The target was the YdhG-like domain-containing protein from Companilactobacillus mishanensis.

Target sequence: MNALQTYIKRFDDDKDKQLAIKMNDIISEVLPDAEVRISYDLVGYFQPKQICFFGIQSKHIGFYPTNKPIAEFADEIQSYLSGKTTLRFPKNEDKIPVDLIQRIAVYNLNN

Starting antibody Fv, with heavy (H:) and light (L:) chains each numbered sequentially: VH: EVQLEESGPELVRPGTSVKISCKASGYTSDDDAMGWVKQRPGHGFEWIGDIYPAIGRTTNNEKFRGKAILTADTSSSTAYMQLSSLTSEDSAVYFCARRNIVDYDKVYWGQGTSVTVSS VL: DIVLTQAAFSNPVTLGASASISCRSSKSLLSDNGRNELYWYLQKPGQSPQLLIYQASNRASGAPDRFSGSGSGTDFTLRISRVEAEDVGVYYCAQGLNDKVTFGGGTKLEIK

Modelled complex:
């Protein structure tokens, strides 16, 4: 059983499971060779260094891009930023900023 | 090579707090985690928790919830652990350990900090 | 809640002989990625712990080649071929499953 399958078992709500699958699809599309593992209670992507993490929370989707892209993407992430390095997205598939997530993931892989 | 230097021994009174530091020197990686471990004579090792500064997350042993607070200053390569509400059961040697979360061969330990809580 | 059990003392061993140290886990240490999250450390008298074996069977780069690890799931063994005087100390197994750590109680290696 892979890490994503293990992660989604924690949820009773099918919407939460579907959001986790969607987030993994988004990130894995641009990181097809990354190792996916549960780390710090999040789904983490490594190739071989950490790239990014996500977690489905009770009221939001948490995206944890590390501190690396924060200055580079400052203008685009401002409305999602919580604290110094956490991005919060609505729990609505249509409102997930797919292009932004993917550009951040590629930036972290390459830098 | 990475070397970890912990702050010196502490002799403190019950009910007070103490803050232990762990400074890394040499080559370090941005995907390292800093952990803390308690050792008492005859009790072996107890893991307290880890801090992973790159994502601002900690993982803690439930037994130390409310007892230990882990922080880090990445600009100085220094991790901290604050112990509060000290009792004689907190008297121990406290080790910091720096580990790479990708390369499991890369684990480094500090020299240990002795904390003695006097009655 | 994972408990690691070790005997407090090894059988005394003569210099140059082999020694084995066992560690038993209350739960399987096999991770979702198929790796056993079991680690072996040596603490020599007055020193910090030193990693010997990671993920059950991989020798750490700082560990002498006479150290080896084996086992899977719940039962693990550290073997020391050709024991030397500097191998004296306490050997700890530790588990790191799901980013949580527990340690065994330690096994003291004794030389006859």
């Amino acid at each position: 059983m892979n890490a994503l399958q293990t992660y989604i078992k924690r949820f009773d709500d099918d919407k939460d499971k579907q959001l986790a699958i969607k987030m993994n699809d988004i990130i894995s599309e641009v990181l097809p060779d990354a190792e996916v593992r549960i780390s710090y209670d999040l789904v983490g992507y490594f190739q071989p260094k950490q790239i990014c993490f996500f977690g489905i929370q009770s009221k939001h989707i948490g995206f944890y891009p590390t501190n690396k892209p924060i200055a580079e993407f400052a203008d685009e992430i401002q409305s999602y930023l919580s604290g110094k390095t956490t991005l919060r997205f609505p729990k609505n598939e249509d409102k997930i900023p797919v292009d932004l997530i993917q550009r951040i993931a590629v930036y972290n892989l390459n830098n | 090579e990475v070397q970890l230097e912990e702050s010196g021994p502490e002799l403190v009174r019950p009910g007070t707090s103490v803050k232990i530091s762990c400074k890394a020197s040499g080559y370090t990686s941005d995907d390292d985690a800093m952990g803390w471990v308690k050792q008492r004579p005859g009790h072996g090792f107890e893991w307290i928790g880890d801090i992973y500064p790159a994502i601002g997350r900690t993982t803690n042993n439930e037994k130390f919830r409310g007892k230990a607070i882990l922080t880090a200053d990445t600009s100085s390569s220094t991790a901290y652990m604050q112990l509060s509400s000290l009792t004689s059961e907190d008297s121990a040697v406290y080790f910091c350990a720096r580990r790479n979360i990708v390369d499991y061969d890369k684990v480094y330990w500090g020299q240990g900090t002795s904390v003695t809580v006097s009655s | 809640d994972i408990v690691l059990t070790q005997a407090a003392f090894s059988n005394p061993v003569t210099l140059g002989a082999s020694a084995s140290i066992s560690c038993r886990s209350s739960k399987s240490l096999l991770s979702d990625n198929g790796r056993n999250e079991l680690y072996w450390y040596l603490q020599k008298p007055g020193q910090s712990p030193q990693l010997l074996i990671y993920q059950a069977s991989n020798r750490a780069s700082g560990a002498p080649d006479r150290f080896s690890g084996s086992g899977s799931g719940t039962d693990f063994t550290l073997r020391i071929s050709r024991v030397e005087a500097e191998d004296v100390g306490v050997y700890y197994c530790a588990q790191g499953l799901n980013d949580k750590v527990t340690f065994g109680g330690g096994t003291k290696l004794e030389i006859k």

All structures and outcomes here came from structure prediction, and no binding was measured.

The first mutant, H:Val102Ser, ranked better. In CDR-H3, the valine had rested against the target's Phe46, Pro48 and Lys49 (target residues carry no prefix). Serine kept the Lys49 contact and hydrogen bonded to the backbone of Pro48 and Gln50, suggesting that a small polar group suited this loop. The mutant became the working design.

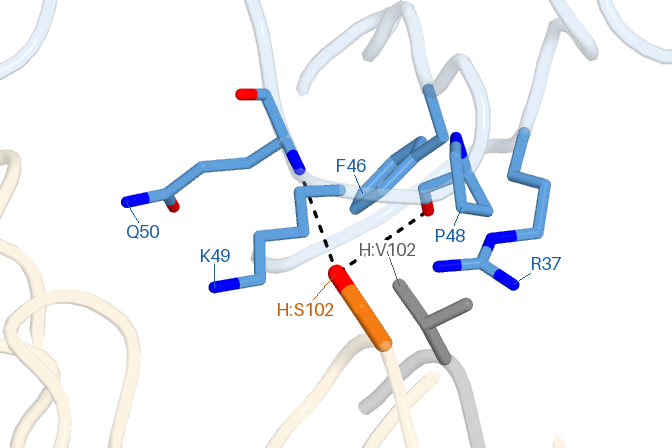
H:Val102Ser beside Phe46, Pro48, Lys49 and Gln50, with the old side chain gray, the new one orange and target residues blue. Dashes in these pictures mark polar contacts in a single prediction; some don't hold up in repeat predictions, and the text doesn't count them.

H:Ser102Gln was inferior by the score. Glutamine also reached the loop's backbone, at Pro48 and Lys49, but the Gln50 bond went, and H:Arg57 no longer lay against Tyr40. Polarity alone was apparently not enough, and the shorter serine stayed.

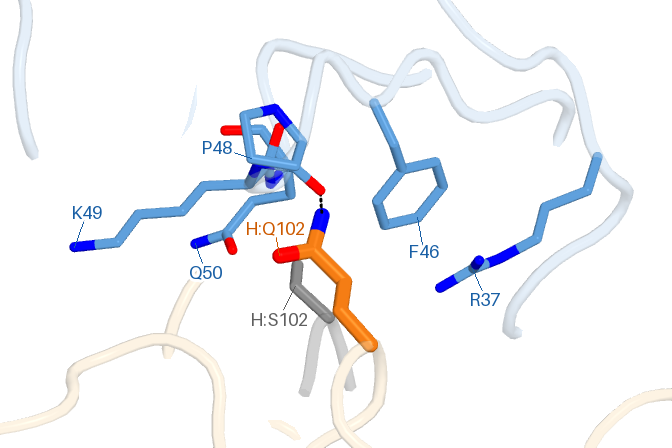
H:Ser102Gln with Phe46, Pro48, Lys49 and Gln50.

L:Arg35Pro brought a large predicted loss. This CDR-L1 arginine had formed a salt bridge with Glu35, despite the like charge of Arg37 nearby. With proline, the complex could not be modelled reliably. Either the missing charge or proline's restriction of the backbone could have been responsible.

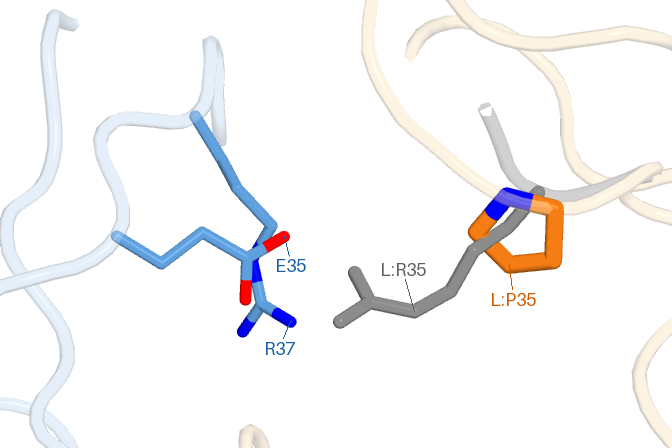
L:Arg35Pro near Glu35 and Arg37, laid onto the earlier design's pose.

H:Pro53Met ranked far worse. The proline had made no consistent contact with the target, yet the mutant had no dependable binding position. The ring may have held CDR-H2 in shape for the neighbors that did make contact.

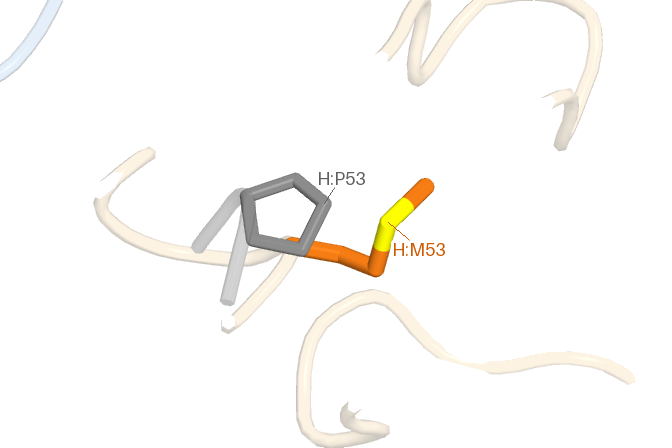
H:Pro53Met, with no target residue close enough to draw.

With H:Arg99Met, the modelled interaction got much stronger. The arginine, in CDR-H3, had only grazed Tyr40, and methionine made no lasting contact. Elsewhere, H:Asp31 gained two hydrogen bonds to Gln50 and H:Ala54 settled against Thr66, while H:Ser102 lost its Gln50 bond. The benefit seemed indirect, perhaps because removing a charge with no target partner let the loops sit better. This became the working design.

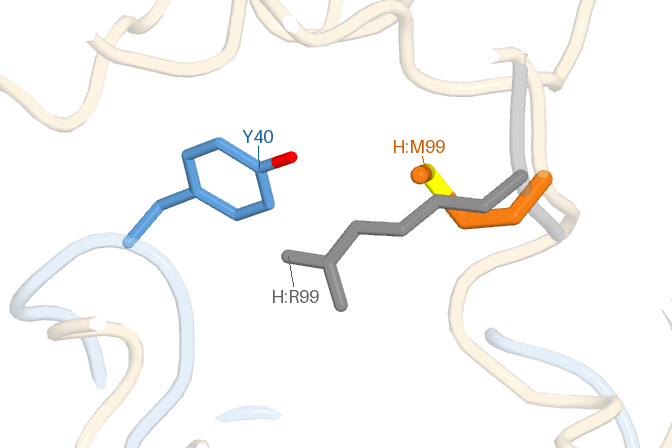
H:Arg99Met and the target's Tyr40.

H:Ala54Thr was predicted to be very harmful. Both residues touched Thr66 from CDR-H2, but threonine lacked the alanine's backbone hydrogen bond to Thr85. H:Asp31 also lost both bonds to Gln50, and H:Ile55 left Tyr40. In these surroundings, the branched side chain may have displaced its neighbors.

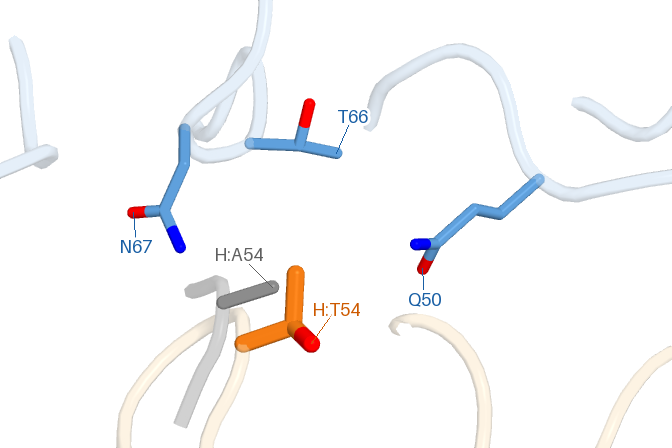
H:Ala54Thr with Gln50, Thr66 and Asn67.

H:Thr58Val gave a predicted loss. The threonine had merely brushed Tyr40, and valine, similar in shape but without a hydroxyl, made no regular contact. So small a change in contacts did not explain the result.

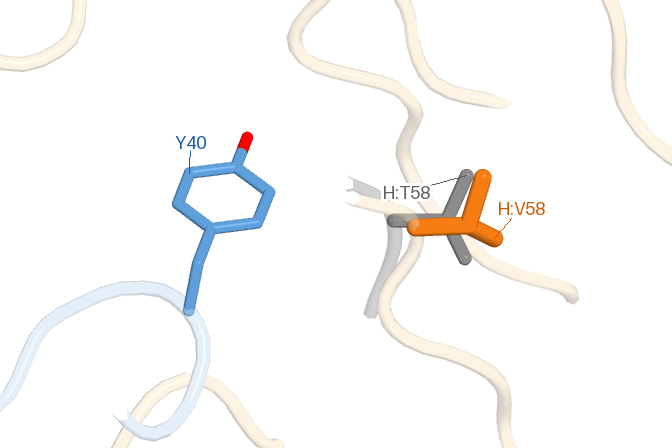
H:Thr58Val and the target's Tyr40.

The mutant H:Asp31Leu + H:Arg57Phe + L:Asp32Asn was far inferior by the score. H:Asp31 in CDR-H1 had hydrogen bonded to Gln50, H:Arg57 in CDR-H2 to the backbone of Tyr40, and L:Asp32 in CDR-L1 to Thr6. With all three altered, no trustworthy complex emerged, and the blame could not be divided among them.

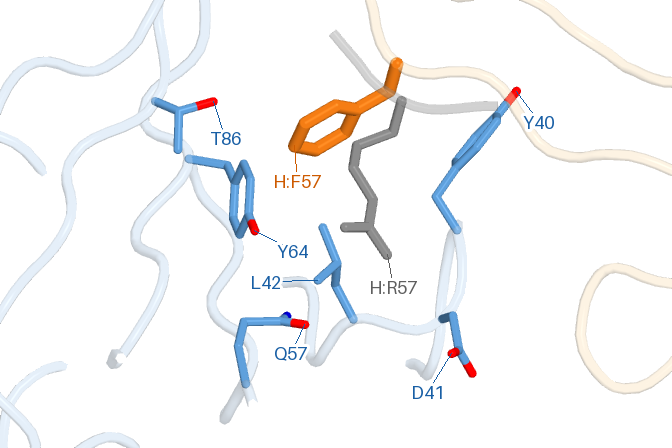
H:Arg57Phe near Tyr40, Leu42 and Tyr64, laid onto the earlier design's pose.

For H:Tyr52Leu + H:Ala54Thr + H:Ile101Leu, the modelled interaction got stronger. Leucine at H:52 gave up the tyrosine's hydrogen bond to Gln50 but fitted against Tyr40, Gln50 and Phe53. H:Thr54 now supplied a bond to Gln50, along with a backbone-to-backbone bond to Asn67. In CDR-H3, H:Leu101 kept the backbone bond to Arg37 and the Phe46 contact, while dropping the isoleucine's contacts with Tyr40, Gln50 and Phe53.

The same threonine had ranked far worse alone, so its effect evidently depended on its neighbors, and the smaller residue at H:52 may have made room for it. No single replacement could be credited, and all three entered the working design.

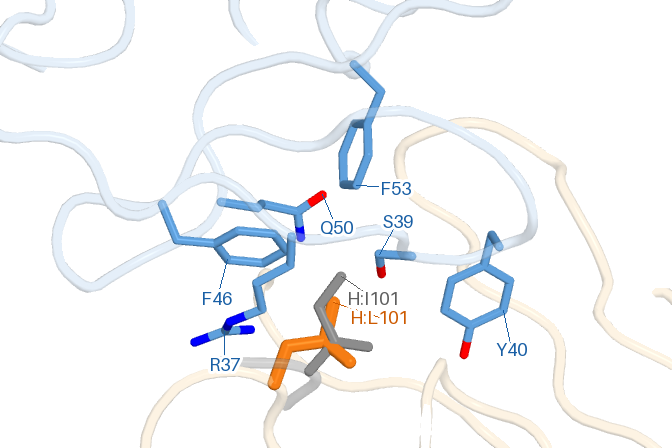
H:Ile101Leu with Arg37, Tyr40, Phe46, Gln50 and Phe53.

H:Asp30Val was predicted to be harmless. The backbone hydrogen bond from this CDR-H1 position to Gln50 disappeared. Next door, H:Asp31 traded its side-chain bonds for a backbone bond and close contact with Gln50, which may have compensated. With nothing gained, the aspartate was retained.

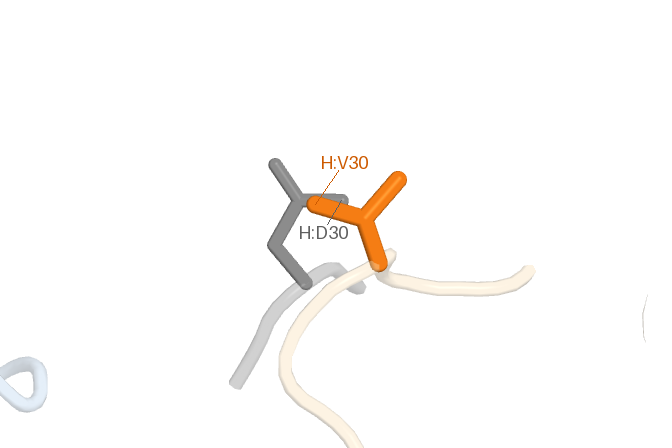
H:Asp30Val, with no target residue within drawing range.

H:Asp50Tyr + H:Arg57Gly + L:Asp99Trp ranked far worse. All three original residues had touched Tyr40, H:Asp50 and H:Arg57 from CDR-H2 and L:Asp99 from CDR-L3, and the last had also hydrogen bonded to Ser39 and the Tyr40 backbone. The mutant could not be placed on the target with confidence. Adding two bulky rings while removing a long side chain probably disrupted the fit around Tyr40.

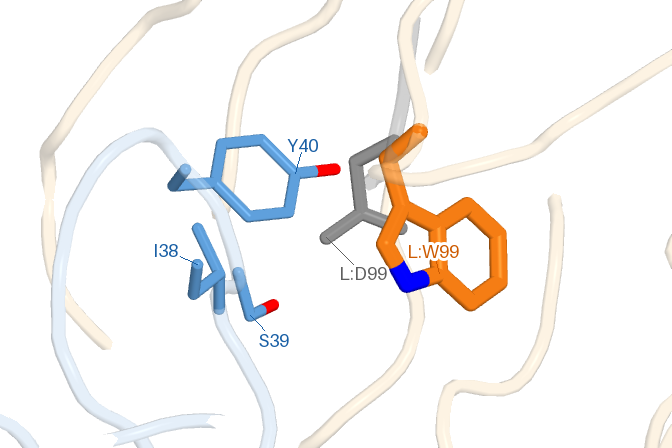
L:Asp99Trp near Ile38, Ser39 and Tyr40, laid onto the earlier design's pose.

A large predicted loss followed H:Asp31Met + H:Arg57Phe + H:Leu101Val. Methionine exchanged the aspartate's hydrogen bonds for packing against Gln50, Phe53 and Thr66, while H:Leu52 lost touch with Gln50 and Phe53. Phenylalanine still met Tyr40 and Leu42, but lost Tyr64 and the bond to the Tyr40 backbone. Valine kept the backbone bond to Arg37 but touched Tyr40 instead of Phe46. The new nonpolar contacts apparently did not make up for what the three replacements removed.

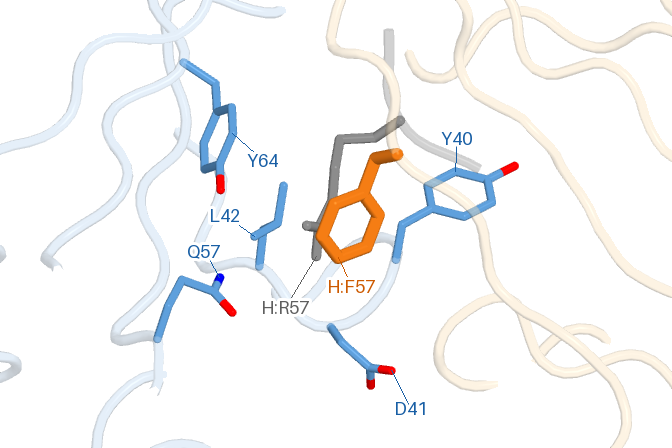
H:Arg57Phe with Tyr40, Leu42 and Tyr64.

With H:Ser102Leu + L:Asp32Asn + L:Arg35Ser, the modelled interaction got weaker. Leucine lay against Pro48 and Lys49 but had no hydroxyl to bond to the Pro48 backbone. Asparagine lost the aspartate's contacts with Asn2, Ala3 and Thr6, and serine lost the salt bridge to Glu35. Each replacement removed a polar link, so any of them could have contributed.

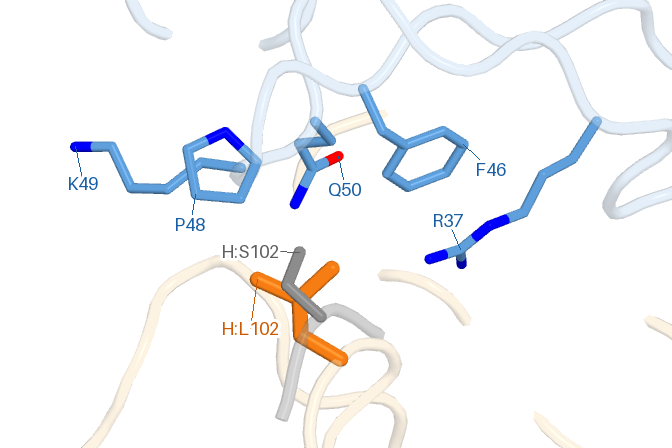
H:Ser102Leu with Phe46, Pro48 and Lys49.

L:Arg35Tyr + L:Asn98Tyr + L:Asp99Ile was predicted to be very harmful. The Glu35 salt bridge was again absent. In CDR-L3, tyrosine at L:98 reached Tyr40, where asparagine had only skimmed Ile38. Isoleucine still touched Ser39 and Tyr40 but could not form the aspartate's hydrogen bonds to them. Here too, extra packing seemed a poor exchange for polar interactions.

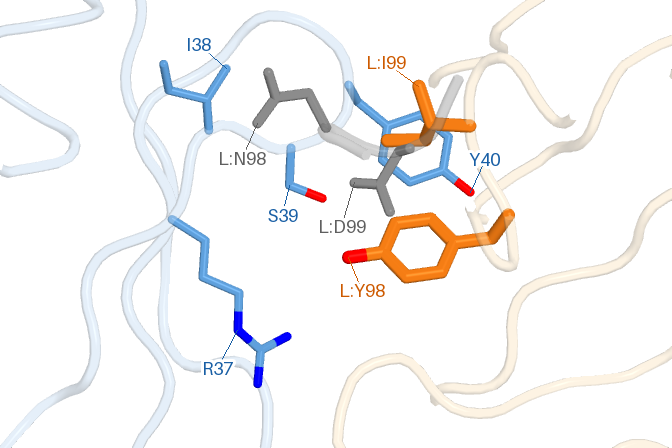
L:Asp99Ile and L:Asn98Tyr with Ile38, Ser39 and Tyr40.

H:Tyr104Arg left the ranking essentially unchanged. The CDR-H3 tyrosine had hydrogen bonded to Arg37, and the replacement put a second positive charge there instead. That might have been expected to hurt, and the contacts did not show why it was tolerated. The working design kept tyrosine.

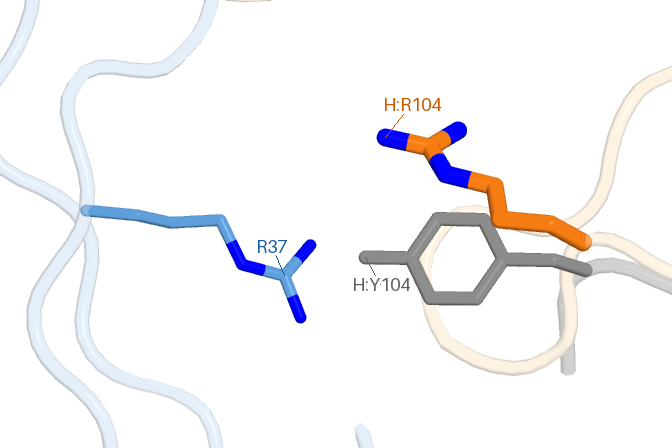
H:Tyr104Arg and the target's Arg37.

Under H:Asp31Leu alone, the modelled interaction got much weaker. Aspartate had touched Lys49 and hydrogen bonded to both the side chain and backbone of Gln50. Leucine held no stable contact, and H:Asp30 lost its Gln50 bond too, so CDR-H1 appeared to need a polar residue here to engage that loop. This replacement might by itself have accounted for the loss in the earlier triple mutant that contained it.

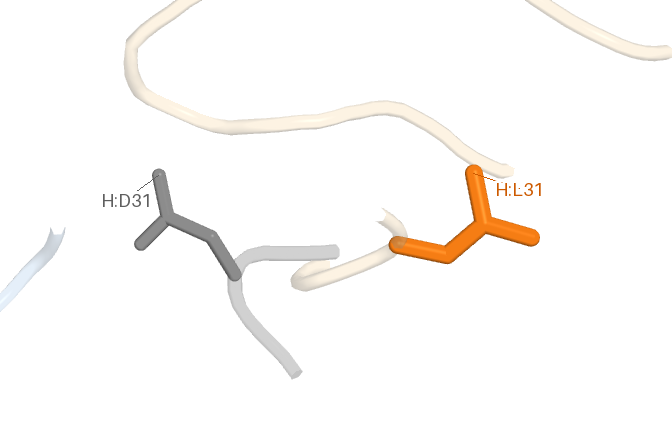
H:Asp31Leu, with the old binder laid onto the new pose and no target residue near enough to draw.

H:Arg57Met produced neither a predicted gain nor a loss. Methionine lacked the hydrogen bond to the Tyr40 backbone but preserved the packing on Tyr40, Leu42 and Tyr64. This suggested that arginine's long, flexible stem mattered more than its charged tip. The replacement was not carried forward.

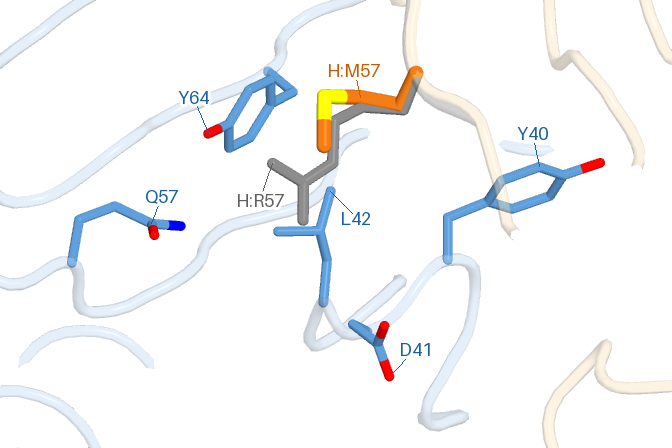
H:Arg57Met with Tyr40, Leu42 and Tyr64.

The best design overall carried H:Tyr52Leu + H:Ala54Thr + H:Arg99Met + H:Ile101Leu + H:Val102Ser. It ranked far better than the start, and its interface was predicted with confidence.

Final sequence: VH: EVQLEESGPELVRPGTSVKISCKASGYTSDDDAMGWVKQRPGHGFEWIGDILPTIGRTTNNEKFRGKAILTADTSSSTAYMQLSSLTSEDSAVYFCARMNLSDYDKVYWGQGTSVTVSS VL: DIVLTQAAFSNPVTLGASASISCRSSKSLLSDNGRNELYWYLQKPGQSPQLLIYQASNRASGAPDRFSGSGSGTDFTLRISRVEAEDVGVYYCAQGLNDKVTFGGGTKLEIK

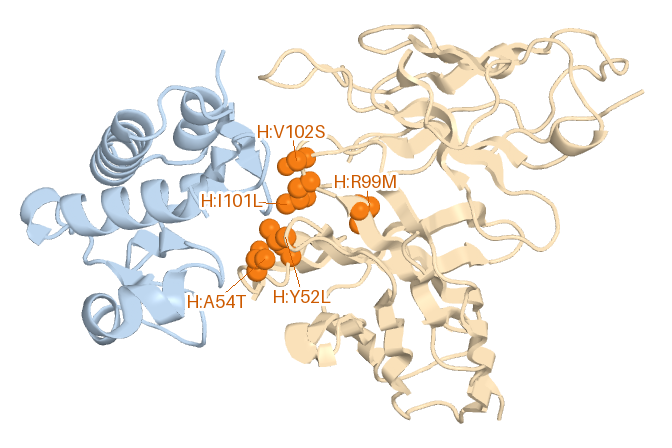
The whole final complex, with the target pale blue, the binder pale orange and side chains that differ from the start as orange spheres.

The predictions favored a binder that paired nonpolar packing around Tyr40, Leu42, Phe46, Phe53 and Tyr64 with polar contacts along the Pro48 to Gln50 loop. The packing came largely from H:Leu52, H:Ile55, H:Leu101 and a long, flexible side chain at H:57, either arginine or methionine. The loop was best met by aspartate at H:31 and a small polar serine at H:102, while threonine at H:54 was favored only alongside the two leucine replacements. Away from direct contact, methionine was much preferred to arginine at H:99, and H:Pro53 and H:Thr58 were best left alone.

On the light chain, the predictions supported keeping L:Arg35 against Glu35, L:Asp99 against Ser39 and Tyr40, and L:Asp32 against Thr6, although most of that evidence came from combined mutants. H:30 and H:104 each tolerated the one change tried. The changes to avoid were leucine at H:31, glutamine at H:102, proline at L:35, and combinations that traded several hydrogen bonds or a salt bridge for hydrophobic bulk.